Recognition of a Clostridium transposase HTH protein by a nanobody

The target is the transposase IS30-like helix-turn-helix (HTH) domain-containing protein of Clostridium, possibly represented here by a single domain.

Target sequence: MYHSNINTESRKNKHLNYEERITIQLRLKDGLTPYKIAKELGRPINTILNEIRRGTTTQIKQGNNVEVYLADTGEDVYKKASFKFLSYF

Starting nanobody: QVQLVESGGGLVQPGGSLRLSCAASGFELLFYRLYWVRQAPGKGPEWLSHMQFFYNNIKYTDSVKGRFTISRDNAKNTLYLQMNSLKPDDTAVYYCVARGDGPDDITYWGQGTQVTVSS

The starting design is a VHH of 119 residues, numbered sequentially along the chain rather than by an antibody scheme. It has no reliably modelled position on the target. All structures and binding effects described here are computed predictions, not experimental measurements. Each mutant carries replacements in the nanobody and is compared with the parent, meaning the best design up to that point.

(1) Leu30→Phe/Asn56→Asp enlarges a hydrophobic side chain in CDR1 and adds a negative charge to CDR2. Neither original residue has an assignable target partner. Under these replacements, predicted binding is worse. The mutant's placement is also uncertain, so contacts offer no explanation.

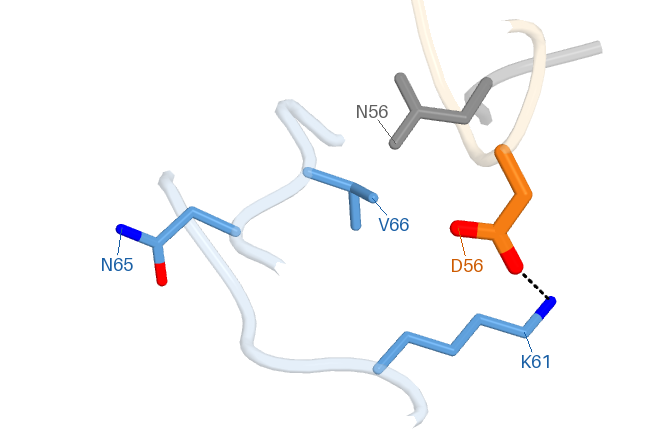
Asn56→Asp near target Lys61, Asn65 and Val66, with the old side chain gray, the new one orange and target residues blue, as in all close-ups. In every panel, a dashed line is a polar contact in that particular model; the discussion ignores those that don't recur across predictions.

(2) Tyr55→His puts a smaller, more polar ring at a CDR2 position whose contacts are undefined. The replacement is expected to lower affinity, and the docking remains unsettled.

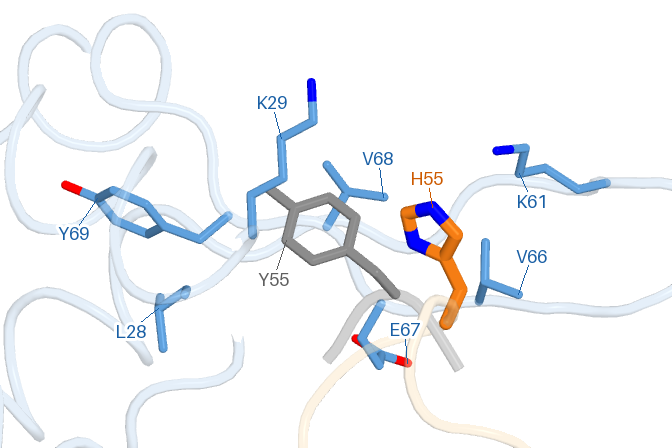
Tyr55→His with target Leu28, Lys29 and Val66 to Tyr69.

(3) Phe53→Ile/Tyr55→Ser removes two aromatic rings from CDR2, neither with known partners. Set against the parent, the mutant's predicted affinity comes out behind. No dependable interface emerges to show why.

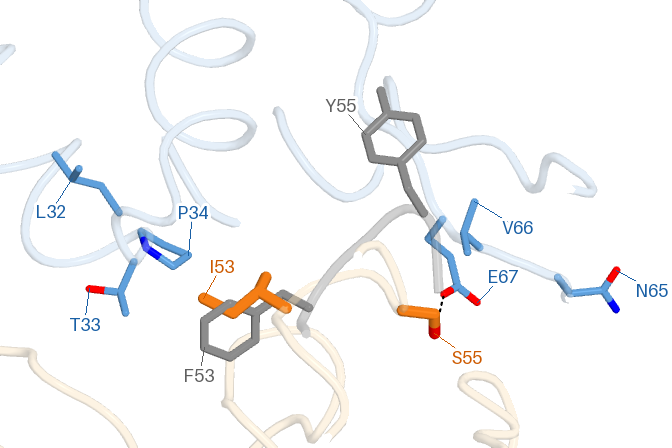
Phe53→Ile/Tyr55→Ser with target Leu32 to Pro34 and Asn65 to Glu67, the parent laid onto the mutant's pose.

(4) Tyr55→Trp exchanges the same unplaced tyrosine for a larger ring. Modelled binding is worse, again without a trustworthy pose. Neither shrinking nor enlarging this side chain has helped the starting design.

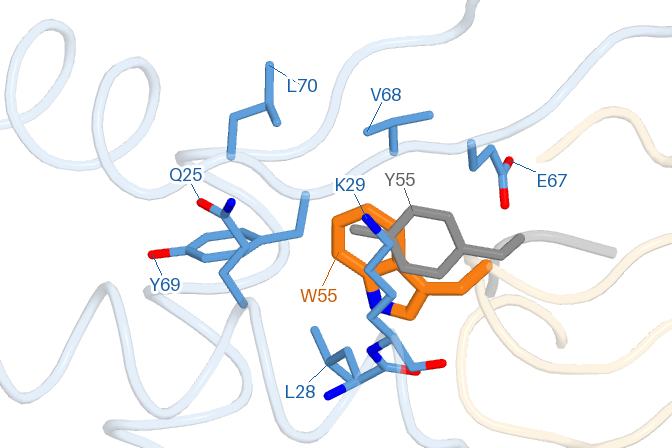
Tyr55→Trp with target Gln25, Leu28, Lys29 and Glu67 to Leu70.

(5) Glu28→Pro removes a charge and restricts the CDR1 backbone, at a residue with no established contact. The change is expected to weaken binding, for reasons the uncertain complex cannot reveal. The starting design remains the parent.

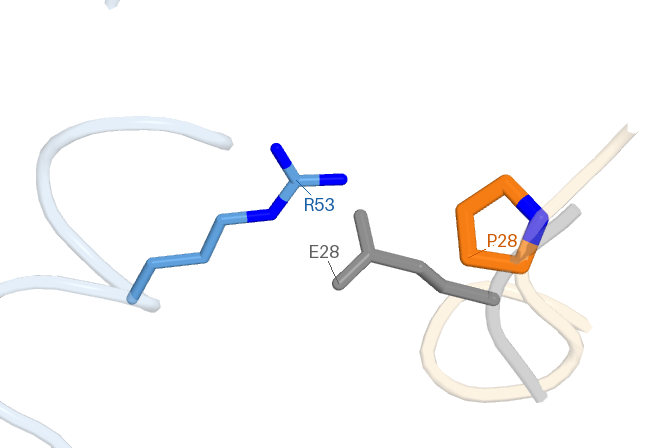
Glu28→Pro beside target Arg53.

(6) Asn57→Ile replaces a polar CDR2 residue, also without defined partners, by a branched hydrocarbon. The mutant's computed affinity comes out ahead, and it becomes the parent. The nanobody now adopts a credible pose, in which Ile57 grazes target Leu28, Lys29 and Gly31 at the end of a helix. Such light contact seems too little to explain the gain alone; isoleucine may also favor a loop shape that presents its neighbors to the target.

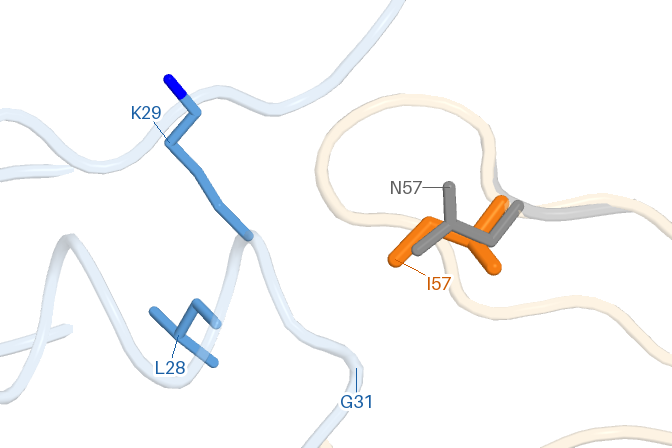
Asn57→Ile with target Leu28, Lys29 and Gly31.

(7) Phe31→Leu/Phe53→Tyr alters two rings. In the parent, Phe31 of CDR1 lies against target Pro34, Leu49, Ile52 and Arg53, while Phe53 rests on target Glu67. Under this pair, predicted binding is far worse. The defined pose is lost. Leucine may fill the largely hydrophobic site less well than a flat ring, but the added hydroxyl at position 53 could also be responsible.

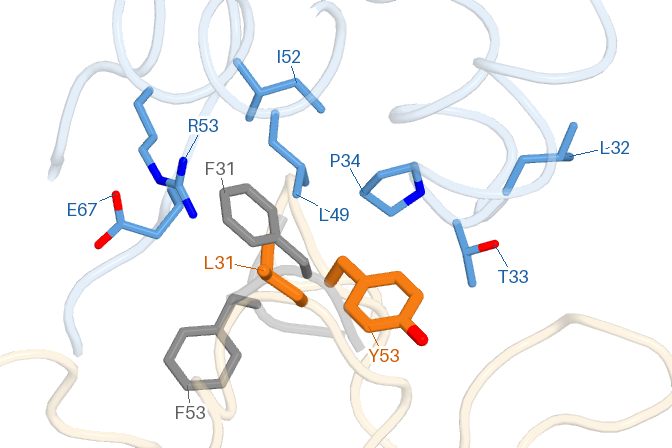
Phe31→Leu/Phe53→Tyr with target Pro34, Leu49, Ile52, Arg53 and Glu67.

(8) Phe53→Tyr/Tyr55→Val/Asn56→Thr changes the part of CDR2 that meets a target strand. Phe53 contacts target Glu67, and Asn56 contacts Val66. Tyr55 lies against target Leu28, Lys29 and Val68, pairs backbone to backbone with Glu67, and hydrogen-bonds to the backbone of Tyr69. The combination is expected to lower affinity greatly. The mutant has no reliable placement, perhaps because so many strand contacts are disturbed together.

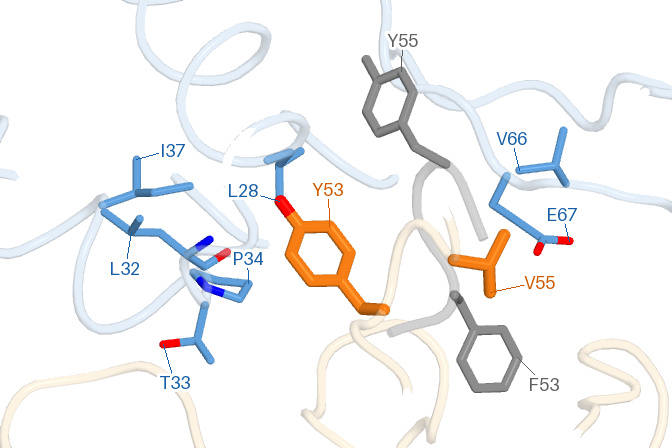
Phe53→Tyr and Tyr55→Val with target Leu28, Leu32 to Pro34, Val66 and Glu67, the mutant laid onto the parent's pose.

(9) Tyr55→Arg/Gly102→Ala exchanges that well-connected tyrosine for a flexible cation and adds a methyl group in CDR3, where Gly102 only brushes target Tyr35. Predicted affinity falls far behind the parent's. The docking becomes uncertain. Arginine may be unwelcome beside target Lys29, or alanine may restrict CDR3; the two effects cannot be separated.

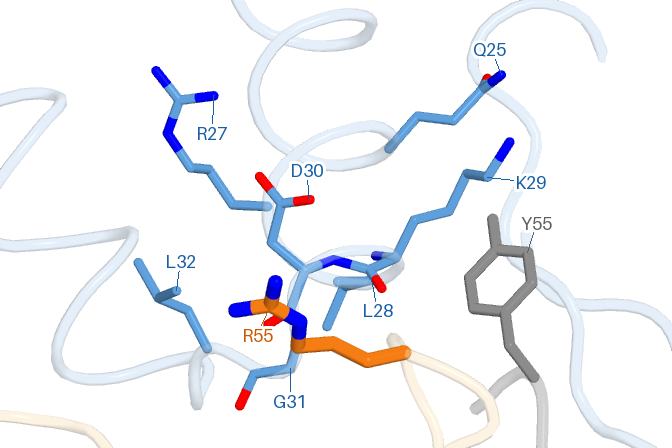
Tyr55→Arg with target Gln25 and Arg27 to Leu32, the mutant laid onto the parent's pose.

(10) Tyr55→His is now made in the Ile57 parent, where the tyrosine bridges the target's Leu28–Lys29 helix end and its Glu67–Tyr69 strand. Under this replacement, modelled binding is far worse. No dependable pose survives, and the parent is retained. With the surrounding loop as it stands, the tyrosine's reach and hydroxyl appear important.

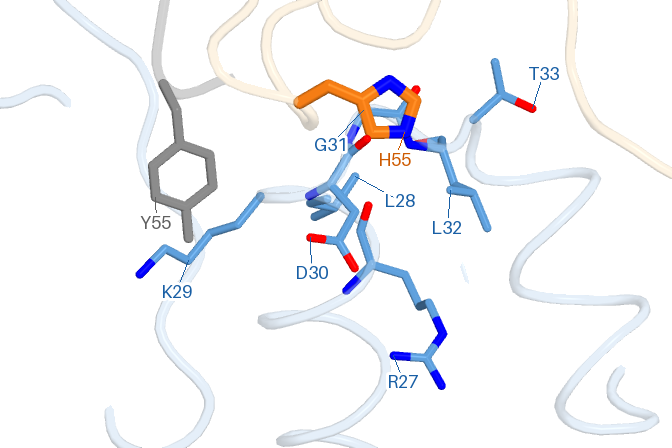
Tyr55→His with target Arg27 to Thr33, the mutant laid onto the parent's pose.

(11) Gly100→Asn adds a side chain in CDR3, where the glycine backbone hydrogen-bonds to target Thr33. The replacement is expected to raise affinity, and is carried forward. Asn100 keeps that bond and also lies against target Tyr35. Elsewhere, nanobody Pro103 gains contact with target Lys39, while nanobody Gln52 loses a hydrogen bond to the Gly31 backbone. Broader CDR3 contact plausibly outweighs the loss.

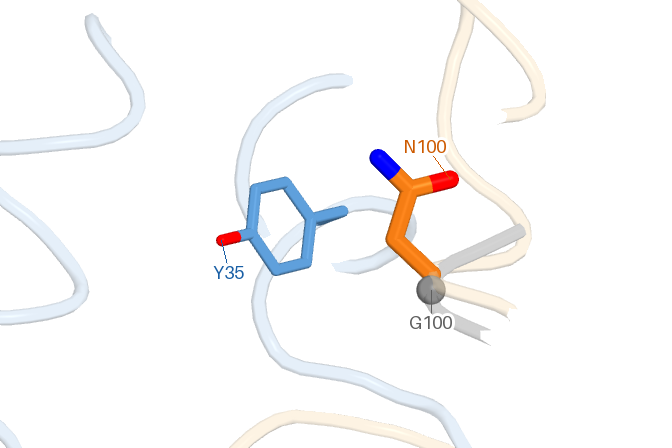
Gly100→Asn beside target Tyr35.

(12) Gln52→Asn/Phe53→Gly/Tyr55→His shortens three CDR2 side chains. Gln52 touches target Gly31 and hydrogen-bonds to the Leu32 backbone, Phe53 rests on Glu67, and Tyr55 bridges helix and strand as before. This mutant comes out ahead in predicted affinity and becomes the parent. Asn52 hydrogen-bonds to the backbone of target Gly31, and Gly53 scarcely reaches Glu67. His55 keeps Lys29, Val68 and the backbone pairing with Glu67, but gives up Leu28 and Tyr69. Nanobody Arg72 also loses its bond to the target Asn65 backbone. These contacts do not readily explain a gain. Since histidine alone was unfavorable twice, its acceptance probably depends on context, perhaps a loop reshaped by Asn52 and Gly53.

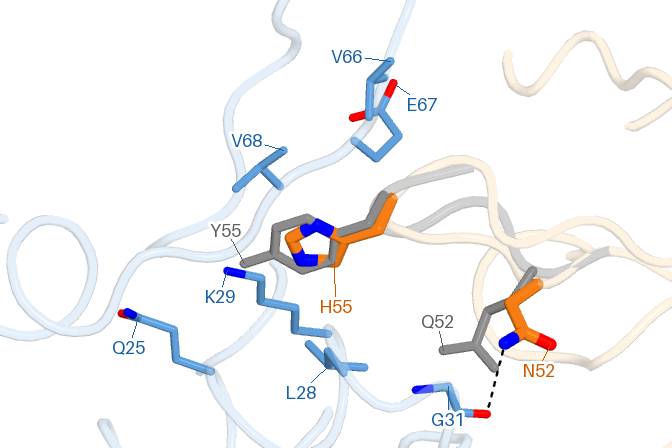
Gln52→Asn and Tyr55→His with target Leu28, Lys29, Gly31 and Val66 to Val68.

(13) Leu34→Met/Arg99→Lys makes two conservative exchanges. Leu34 in CDR1 has no persistent target contact, and Arg99 in CDR3 just reaches target Thr33. Under the pair, predicted binding is better, and both are kept. Met34 still has no steady partner and Lys99 remains marginal to Thr33, so any benefit is presumably indirect, possibly through loop support.

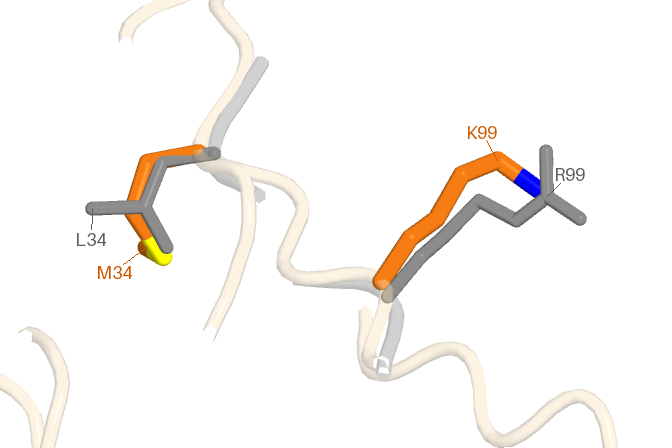
Leu34→Met/Arg99→Lys, with no target residue close enough to be drawn.

(14) Phe31→Tyr/Asn56→Pro/Asn100→Arg involves all three loops. Phe31 occupies the target's Pro34, Leu49, Ile52 and Arg53 site. Asn56 touches target Val66 and hydrogen-bonds to the Asn65 backbone, and Asn100 engages Thr33 and Tyr35. The combination is expected to reduce affinity sharply. The nanobody can no longer be placed reliably, and no single cause is isolated. Proline, which cannot donate a hydrogen bond, may suit the strand edge poorly, and arginine may crowd Tyr35.

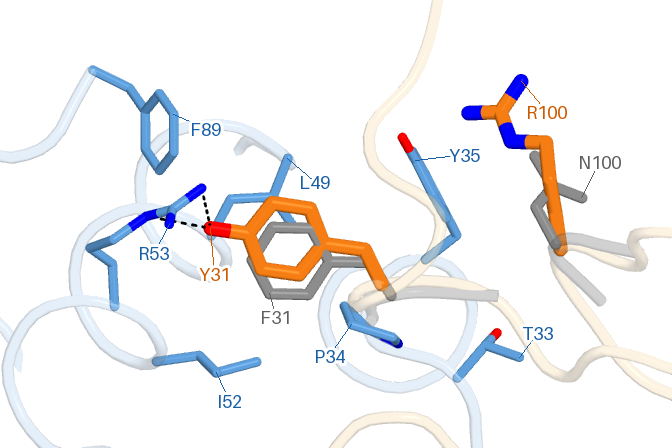
Phe31→Tyr and Asn100→Arg with target Thr33 to Tyr35, Leu49, Ile52 and Arg53.

(15) Phe31→Ala/Phe54→Tyr removes the ring from that same CDR1 site and adds a hydroxyl to Phe54, which lies against target Leu28, Ile52, Thr56 and Glu67. Computed affinity comes out far behind the parent's. Ala31 only skims target Thr33, Pro34, Tyr35 and Leu49, and no longer reaches Ile52 or Arg53. Tyr54 loses Thr56, although His55 gains Leu28. The emptied hydrophobic site is the likeliest cause, though Tyr54 may contribute.

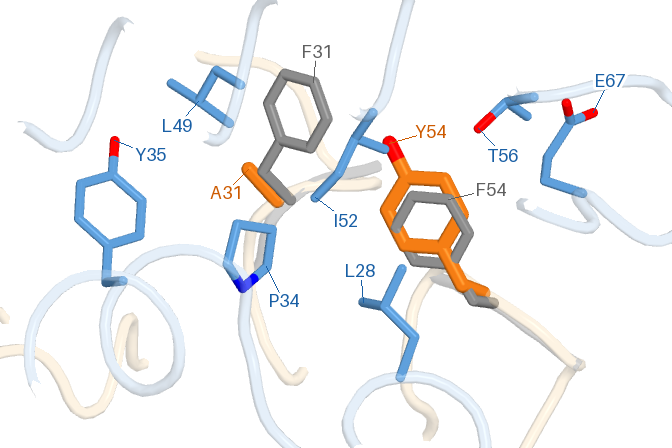
Phe31→Ala/Phe54→Tyr with target Leu28, Pro34, Tyr35, Leu49, Ile52, Thr56 and Glu67.

(16) Leu30→Ile/Phe31→Tyr/Tyr32→Phe modifies three adjacent CDR1 residues. Leu30 contacts target Glu67, Phe31 fills its hydrophobic site, and Tyr32 rests on target Tyr35. Under these replacements, predicted binding is worse. Ile30 and Phe32 keep their partners, and His55 gains Leu28. Tyr31 retains Pro34, Leu49 and Arg53 and hydrogen-bonds to Arg53, but loses Ile52. The new polar bond may not repay the lost nonpolar contact, although the other two replacements are not excluded.

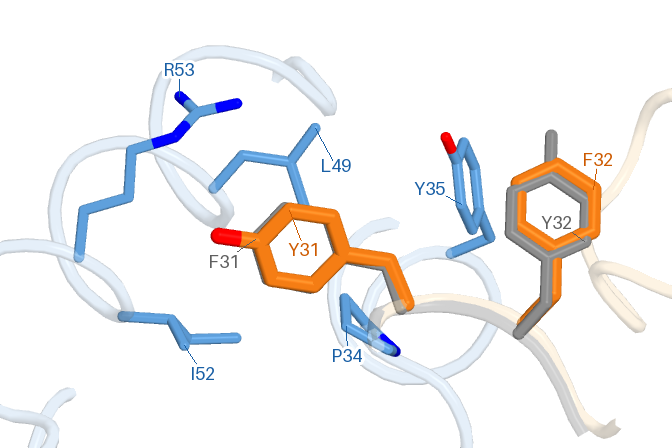
Phe31→Tyr and Tyr32→Phe with target Pro34, Tyr35, Leu49, Ile52 and Arg53.

The best design is mutant 13, which carries Leu34→Met/Gln52→Asn/Phe53→Gly/Tyr55→His/Asn57→Ile/Arg99→Lys/Gly100→Asn. Its interface is modelled with confidence, and its predicted binding is far better than that of the starting design.

Final nanobody: QVQLVESGGGLVQPGGSLRLSCAASGFELLFYRMYWVRQAPGKGPEWLSHMNGFHNIIKYTDSVKGRFTISRDNAKNTLYLQMNSLKPDDTAVYYCVAKNDGPDDITYWGQGTQVTVSS

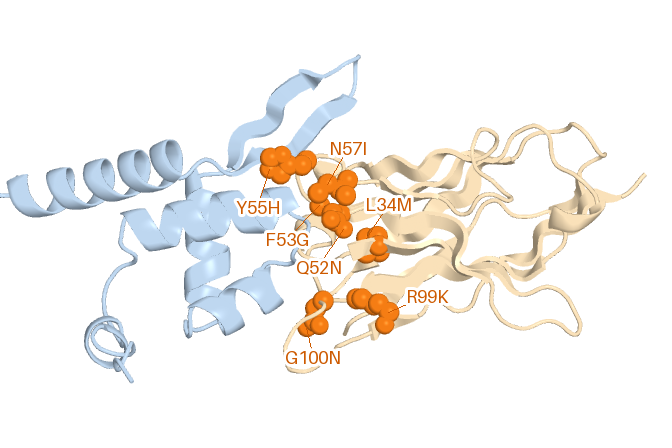
The whole final complex, with the target pale blue, the nanobody pale orange and side chains that differ from the start as orange spheres.

The predictions favor a binder with two phenylalanines on the target's helical surface: Phe31 against Pro34, Leu49, Ile52 and Arg53, and Phe54 against Leu28, Ile52, Thr56 and Glu67. Around them, nanobody Glu28 forms a salt bridge with target Arg53, Leu30 covers Glu67, and Arg33 and Asn52 hydrogen-bond to the Gly31 backbone. The target strand is met by a ring at position 55, whose backbone pairs with Glu67, and by Asn56, which engages Asn65 and Val66. Isoleucine is preferred to asparagine at 57. Nanobody Tyr32 and Asn100 contact target Tyr35, the Asn100 backbone bonds to Thr33, and Pro103 reaches Lys39.

The predictions disfavor smaller or hydroxylated side chains at 31 and substitutes for Asn56, though these were only tested in combination. They also disfavor changing Tyr55 by itself: histidine is accepted there only in a design that also carries Asn52 and Gly53, so this stretch of CDR2 is best treated as a unit.